Edit by edit through a minibinder for a DUF6795 protein

The target is a DUF6795 domain-containing protein from Microbulbifer.

Target sequence: MSMFGGKEVFLFSKVSGYLTYENKPASHITLRRLVECDGENYEDTIETNSDGFFSLEALTKKERAILPKEFVSHQKLIAEYEGKEFLIWETVKRSEEENAELEGKTLDFKCELTDDTRFIHMMLHSIGTNCTWNN

Starting binder sequence: MTEKEKQEKIKEYNEQLEVIRKGMHGLDQIQMFLDNQISQAEKNGDSEEYLEFLKRQYRRTKEINYGLYFLYQAVDKKLKAVENA

Computed backbone of the complex, before any changes:
């Protein structure tokens, strides 16, 4: 169907990166992605490789909206390591566009699981994270 | 209007946008807190009444934050109109 359809909405842009624990690769651990949008919950998981690398494709949906409606996608990434949960990313995405979480930058993270989280204030949203990314 | 008057309006609108942004950031933090409280209440098997209370506060926070975003867009439109005058 190339003539007509809903626009693609990015609930969570493509995200990849490297997880470390005490500055060593967090190999073969579970990373959970949780999204809530419009009362719908989405969850998927992936395991890091031997280098601590992960890659999650964009989570998208198609929407048909005659009138503007509120878009808010609440996002979390939680790593599970040795029976403990580590929240590495939490934000609210108010733009339907790809990569709006970092205002156009690709979500390419380095996250040390033992680091404390901090708030980062973007123009129109806040991010709670212990991850860093290239500028 | 004069160039001086234009620049004074631009400054005023930017100050308004900054105040709105700070409010939105504060509500983001409250929203994230409530989401975490809802998750904990579900995990702990807390009462349905308490869970519904938390979810109501969460919805209210989202509604207020959306109202601030709408106001932000309205002020931003006025700023853009002055910048292009």
């Amino acid at each position: 169907m190339s003539m007509f359809g809903g626009k693609e909405v990015f609930l969570f842009s493509k995200v990849s990166g490297y997880l470390t624990y005490e500055n060593k690769p967090a190999s073969h651990i579970t990373l959970r992605r949780l999204v809530e949008c419009d009362g719908e919950n989405y969850e998927d998981t992936i395991e890091t490789n031997s280098d601590g690398f992960f890659s999650l494709e964009a989570l998208t949906k198609k929407e048909r909206a005659i009138l503007p409606k509120e878009f808010v996608s609440h996002q979390k990434l939680i790593a599970e390591y040795e029976g403990k949960e580590f929240l590495i990313w939490e934000t609210v995405k108010r733009s339907e566009e790809e990569n709006a979480e970092l205002e156009g930058k690709t979500l390419d993270f380095k996250c040390e699981l033992t680091d404390d989280t901090r708030f980062i204030h973007m123009m129109l949203h806040s991010i709670g994270t212990n991850c860093t990314w290239n500028n | 209007m004069t160039e001086k008057e234009k620049q004074e309006k631009i400054k005023e609108y930017n100050e308004q946008l900054e105040v709105i942004r700070k409010g939105m950031h504060g509500l983001d933090q409250i929203q994230m807190f409530l989401d975490n409280q809802i998750s904990q209440a579900e995990k702990n098997g807390d009462s349905e009444e308490y869970l519904e209370f938390l979810k109501r506060q969460y919805r209210r926070t989202k509604e207020i934050n959306y109202g601030l975003y709408f106001l932000y867009q309205a002020v931003d439109k006025k700023l853009k109109a002055v910048e292009n005058a």

Every structure and every judgment about binding here comes from computation, not experiment.

What does H25Y do to the starting design, our first baseline? The binder's H25, on helix 1, lies against target H121 and H125 and hydrogen-bonds to the backbone of M122. Predicted affinity holds about steady, so the baseline stays. Tyrosine makes the same contacts, suggesting that either polar ring suits this spot.

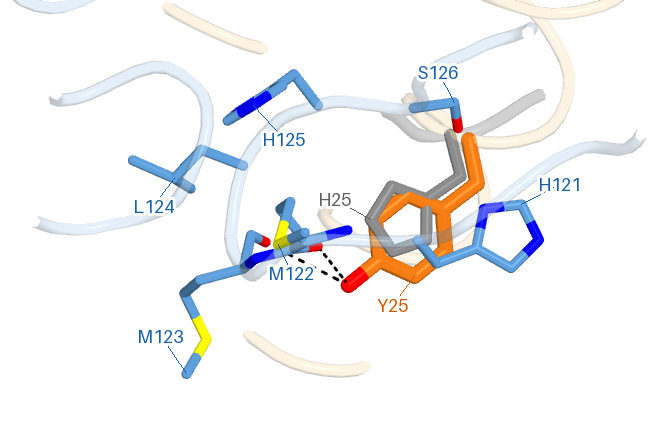
H25Y beside target residues H121 through S126, with the old side chain gray, the new one orange and the target's residues blue. In every panel, a dashed line is a polar contact in that particular model; the description keeps to bonds found in a majority of the models.

How about R21I with N65Q? On helix 1, R21 rests on target M123, while N65 on helix 2 grazes target R94. Predicted affinity falls, and the pair is dropped. The variant has no reliably modelled pose, so its contacts cannot tell us which edit is responsible.

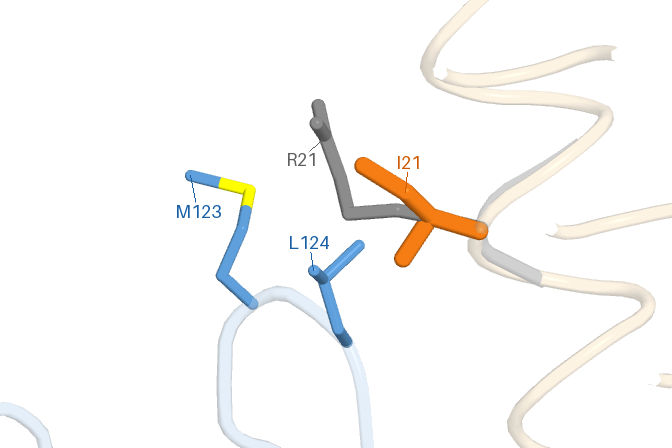
R21I near target M123 and L124.

What if helix 1 takes two tryptophans, D28W and S39W? D28 forms a salt bridge with target R94 and sits against target S126, hydrogen-bonding to its backbone; S39 only brushes target K76. This step lowers predicted affinity and is not kept. The binder's placement becomes uncertain, and either the lost charge or the added bulk could be the cause.

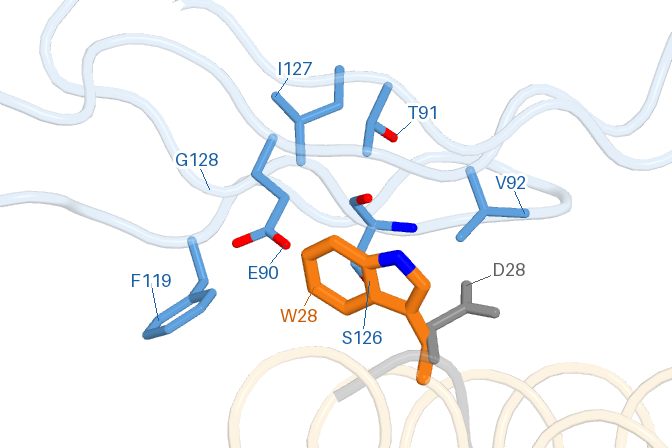
D28W among target E90 to V92, F119 and S126 to G128.

Where do D35E and N65M lead? D35, on helix 1, pairs with target K76 while lying near the like-charged target E90, and N65 is just within reach of target R94. Predicted affinity falls sharply, leaving the baseline in place. No dependable pose emerges to explain why, and the effects of the longer acid and the lost amide cannot be separated.

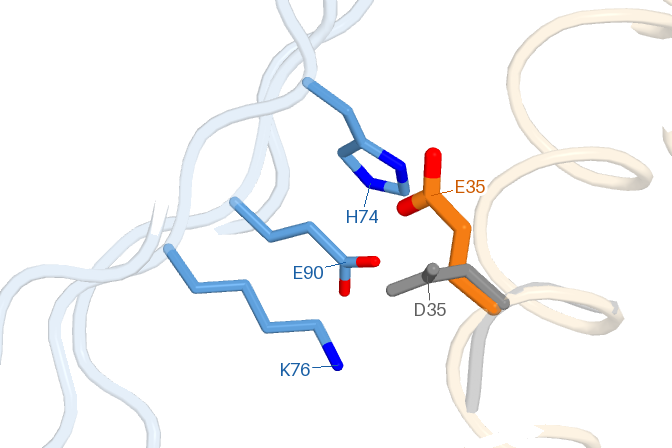
D35E, with the variant laid onto the earlier design's pose, near target H74, K76 and E90.

What happens with M32F alone? The methionine, on helix 1, lies across target strand residues E90, T91 and S126. Predicted affinity rises sharply, and this variant becomes the baseline. F32 keeps those partners and adds target V92 and F119, while the backbone of binder H25 gains a hydrogen bond to target S126. A broad, rigid ring probably covers this partly hydrophobic surface better than a thin, flexible chain.

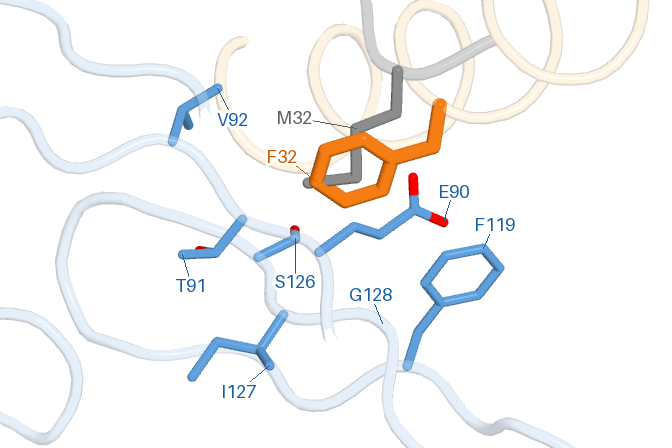
M32F with target E90, T91, V92, F119 and S126.

How do N65D and Y72H fare on helix 2? In the new baseline, N65 hydrogen-bonds to target R94 and Y72 leans on target L124. There is a large fall in predicted affinity, and neither edit stays. D65 makes a salt bridge with R94 and H72 still meets L124, but the bond from binder H25 to target S126 disappears. Histidine may be a poorer cover for leucine; whatever the cause, a new salt bridge does not guarantee a gain.

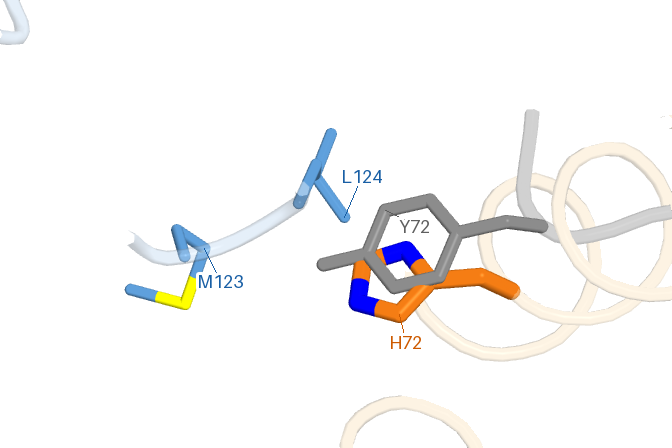
Y72H beside target M123 and L124.

What comes of R21Y, which puts a ring where arginine rests on target M123? Predicted affinity falls steeply, so R21 remains. With no trustworthy pose, we can only guess that this position prefers a flexible, positively charged side chain, which would also fit the step containing R21I.

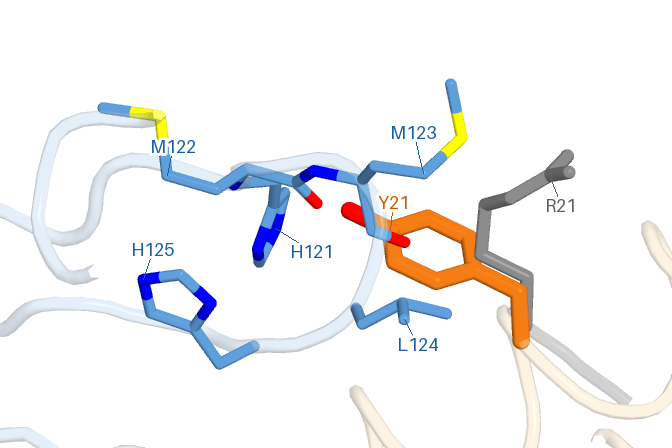
R21Y, with the variant laid onto the earlier design's pose, beside target H121 through H125.

What about N36H with Y69F? N36, on helix 1, has no lasting contact with the target, whereas Y69 on helix 2 lies against target R94 and hydrogen-bonds to its backbone. Predicted affinity rises, and both edits join the baseline. H36 also lacks a steady partner, while F69 touches target E70 and V72 as well as R94. Shedding the hydroxyl may let the ring settle more snugly, though this step does not isolate Y69F.

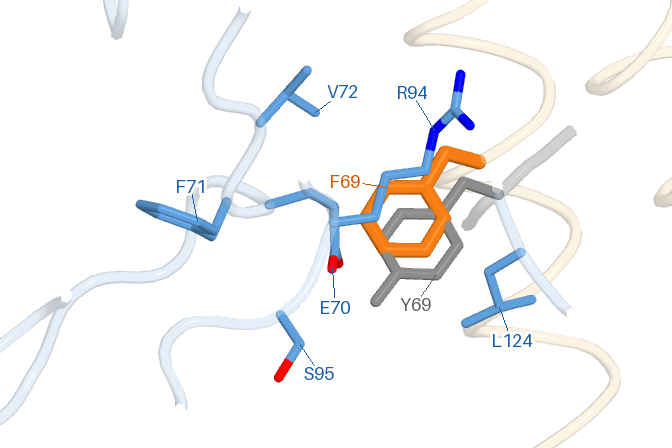
Y69F among target E70, F71, V72, R94 and L124.

Do S47P and L71I make a difference? Neither S47, in a binder loop, nor L71, on helix 2, touches the target consistently. Predicted affinity is essentially unchanged, and the edits are left behind. The new side chains find no steady partners either, which probably explains the result.

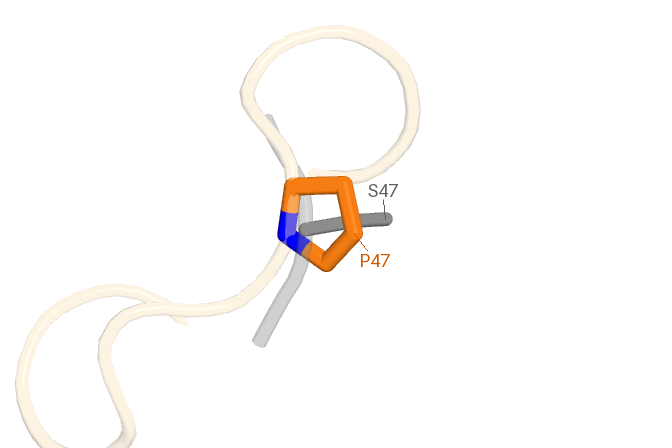
S47P, with no target residue close enough to be drawn.

What follows from two lysines on helix 2, F70K and Q73K? Both old residues lie against target E70, and Q73 also hydrogen-bonds to it. The result is a rise in predicted affinity, and the pair is carried forward. Binder K70 only skims the glutamate, but K73 lies along it and forms a salt bridge. Positive charge plausibly suits this acidic loop residue, although neither edit is tested alone.

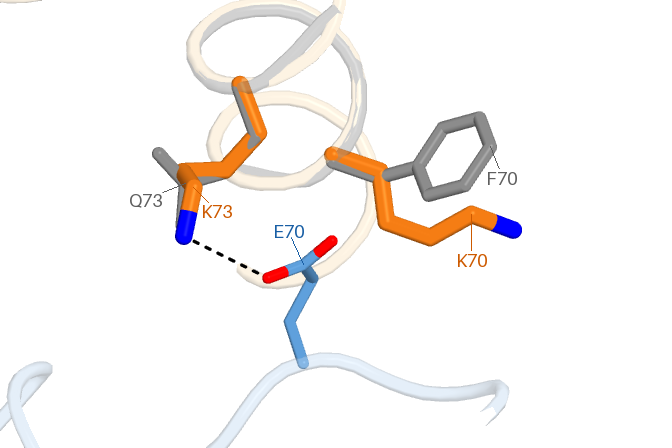
Q73K and F70K around target E70.

How does the design respond to R21K with D28L? R21 now touches target M123 and L124, and D28 meets target V92 in addition to its bonds with R94 and S126. Predicted affinity falls a long way, so the baseline stands. K21 hardly reaches M123, and L28 contacts target V92, H125 and S126 without the aspartate's polar bonds. Hydrogen bonds also vanish from binder H25 to target M123 and S126, and from binder Q29 to target H121, suggesting that a connected network has loosened.

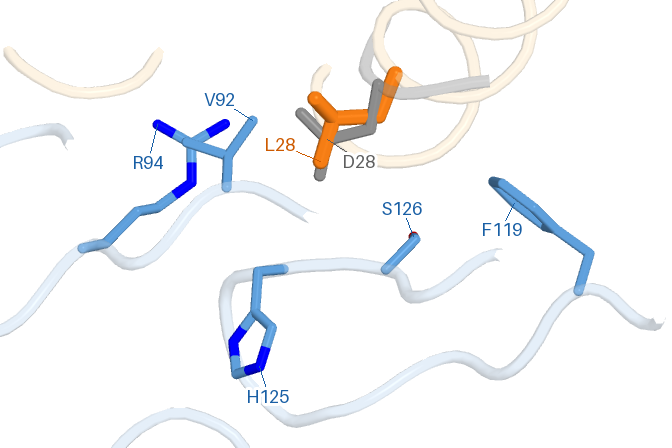
D28L with target V92, R94, F119, H125 and S126.

And D28L by itself, replacing the same partner of target V92, R94 and S126? Predicted affinity falls, though less than with the pair, and D28 is retained. The leucine makes the same contacts as before, and the same neighboring hydrogen bonds go, so nonpolar packing seems unable to replace the polar network. Binder R21 gains a hydrogen bond to the backbone of target M123, which may soften the loss.

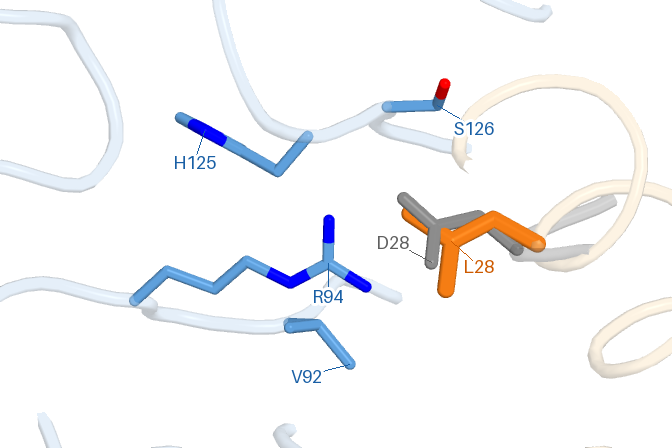
D28L near target V92, R94, H125 and S126.

What if R21K comes with K43R instead? R21 lies on target M123 and L124, and K43, further along helix 1, just brushes target E85. Predicted affinity hardly moves, and the baseline is unchanged. K21 keeps the contact with L124, R43 remains at the fringe of E85, and binder D35 now presses on target E90. Lysine thus appears tolerable at position 21, at least here, with D28 present.

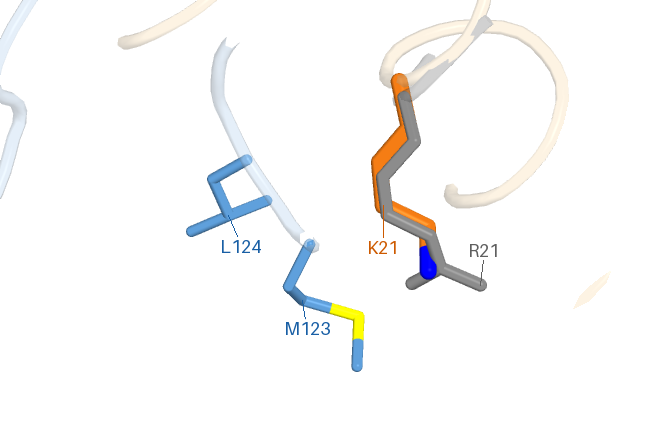
R21K beside target M123 and L124.

What do K62R and Y66E bring to helix 2? K62 forms a salt bridge with target E36 and touches H74; Y66 covers target E70 and V72 and hydrogen-bonds to the E70 backbone. Predicted affinity stays about level, and neither edit is adopted. R62 keeps the lysine's contacts and adds a hydrogen bond to H74, while binder K70 settles against target E70. However, E66 has no steady partner, and binder N65 loses its bond to target R94. The gains and losses may cancel.

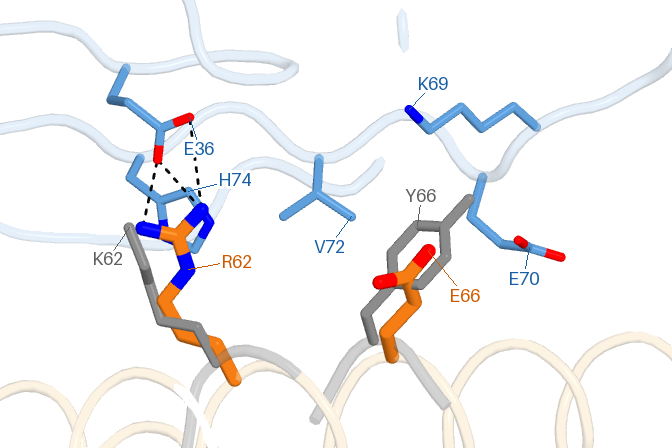
K62R and Y66E with target E36, K69, E70, V72 and H74.

What is the effect of Y72A, which trims the ring resting on target L124 to a methyl group? Predicted affinity falls, and the tyrosine stays. A72 scarcely reaches L124, binder M24 leaves target R94, and binder H25 loses its bonds to target M123 and S126. New contacts form from binder D28, D35 and Y58 to target S126, H74 and E36, respectively, but apparently do not compensate. The large ring may help hold the binder against this target loop.

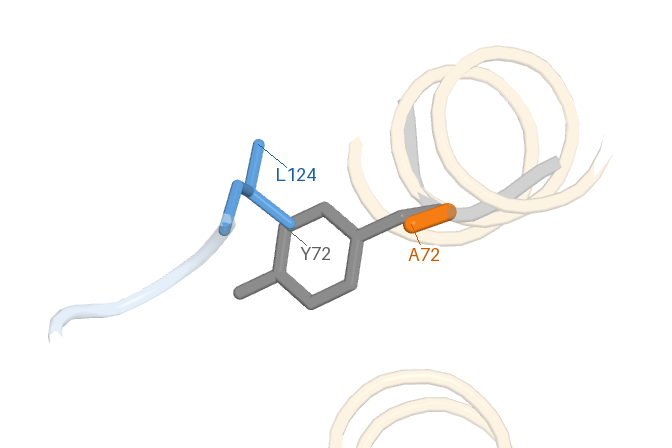
Y72A beside target L124, with the old binder laid onto the new pose.

How do D28N and K62I work together? D28 pairs with target R94 and contacts V92 and S126, while K62 pairs with target E36 and contacts H74. Predicted affinity falls heavily, and both edits are set aside. The binder cannot be placed with confidence. Removing the charges behind these salt bridges is a likely cause, but each edit's share is unknown.

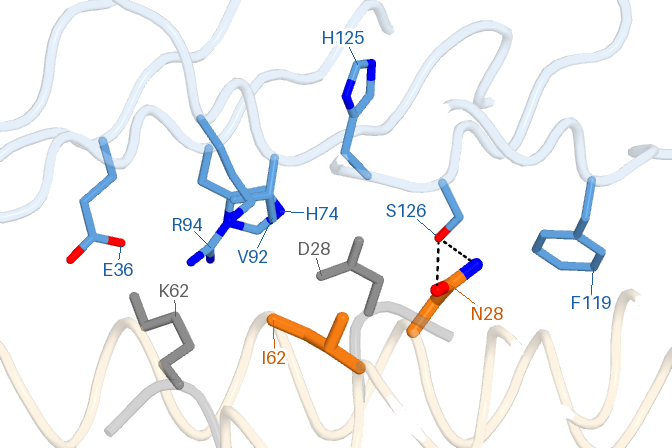
D28N and K62I with target E36, H74, V92, R94 and S126.

The best design of the series carries M32F, N36H, Y69F, F70K and Q73K. Its predicted affinity is far above that of the start, and its interface is modelled with confidence.

Final binder sequence: MTEKEKQEKIKEYNEQLEVIRKGMHGLDQIQFFLDHQISQAEKNGDSEEYLEFLKRQYRRTKEINYGLFKLYKAVDKKLKAVENA

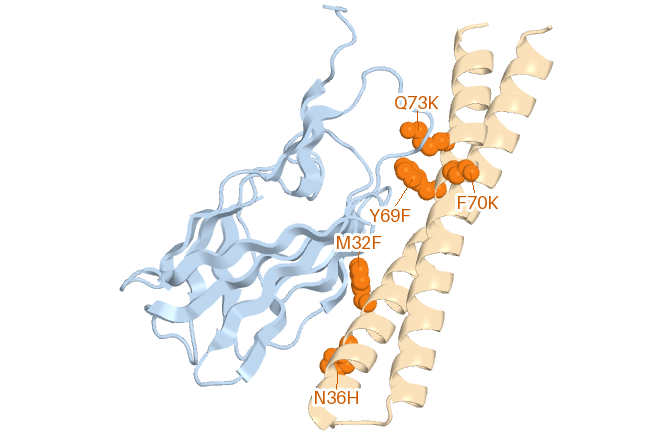
The whole final complex, with the target pale blue, the binder pale orange and the side chains that differ from the start as orange spheres.

On the binder's helix 1, the predictions most clearly favor phenylalanine at 32, spread over target E90, T91, V92, F119 and S126. They also favor aspartate at 28, bridging to target R94 and bonding to the S126 backbone. Along the target's H121 to H125 stretch, a polar ring suits binder position 25, and a long, positive side chain appears to suit 21.

On helix 2, the favored combination has phenylalanine at 69 against target E70, V72 and R94, tyrosine at 72 over target L124, and lysines at 70 and 73 near target E70. Lysine or arginine at 62 pairs with target E36. The best design also keeps N65 for target R94 and, on helix 1, D35 for target K76. Among these positions, only 72 is tested alone, so the other preferences are less certain.

The predictions argue against leucine at 28, tyrosine at 21 and alanine at 72, and, on the evidence of paired edits, against replacing N65 or D35 or neutralizing 28 and 62 together. Overall, they favor broader aromatic packing that leaves the surrounding salt bridges and hydrogen-bond network in place.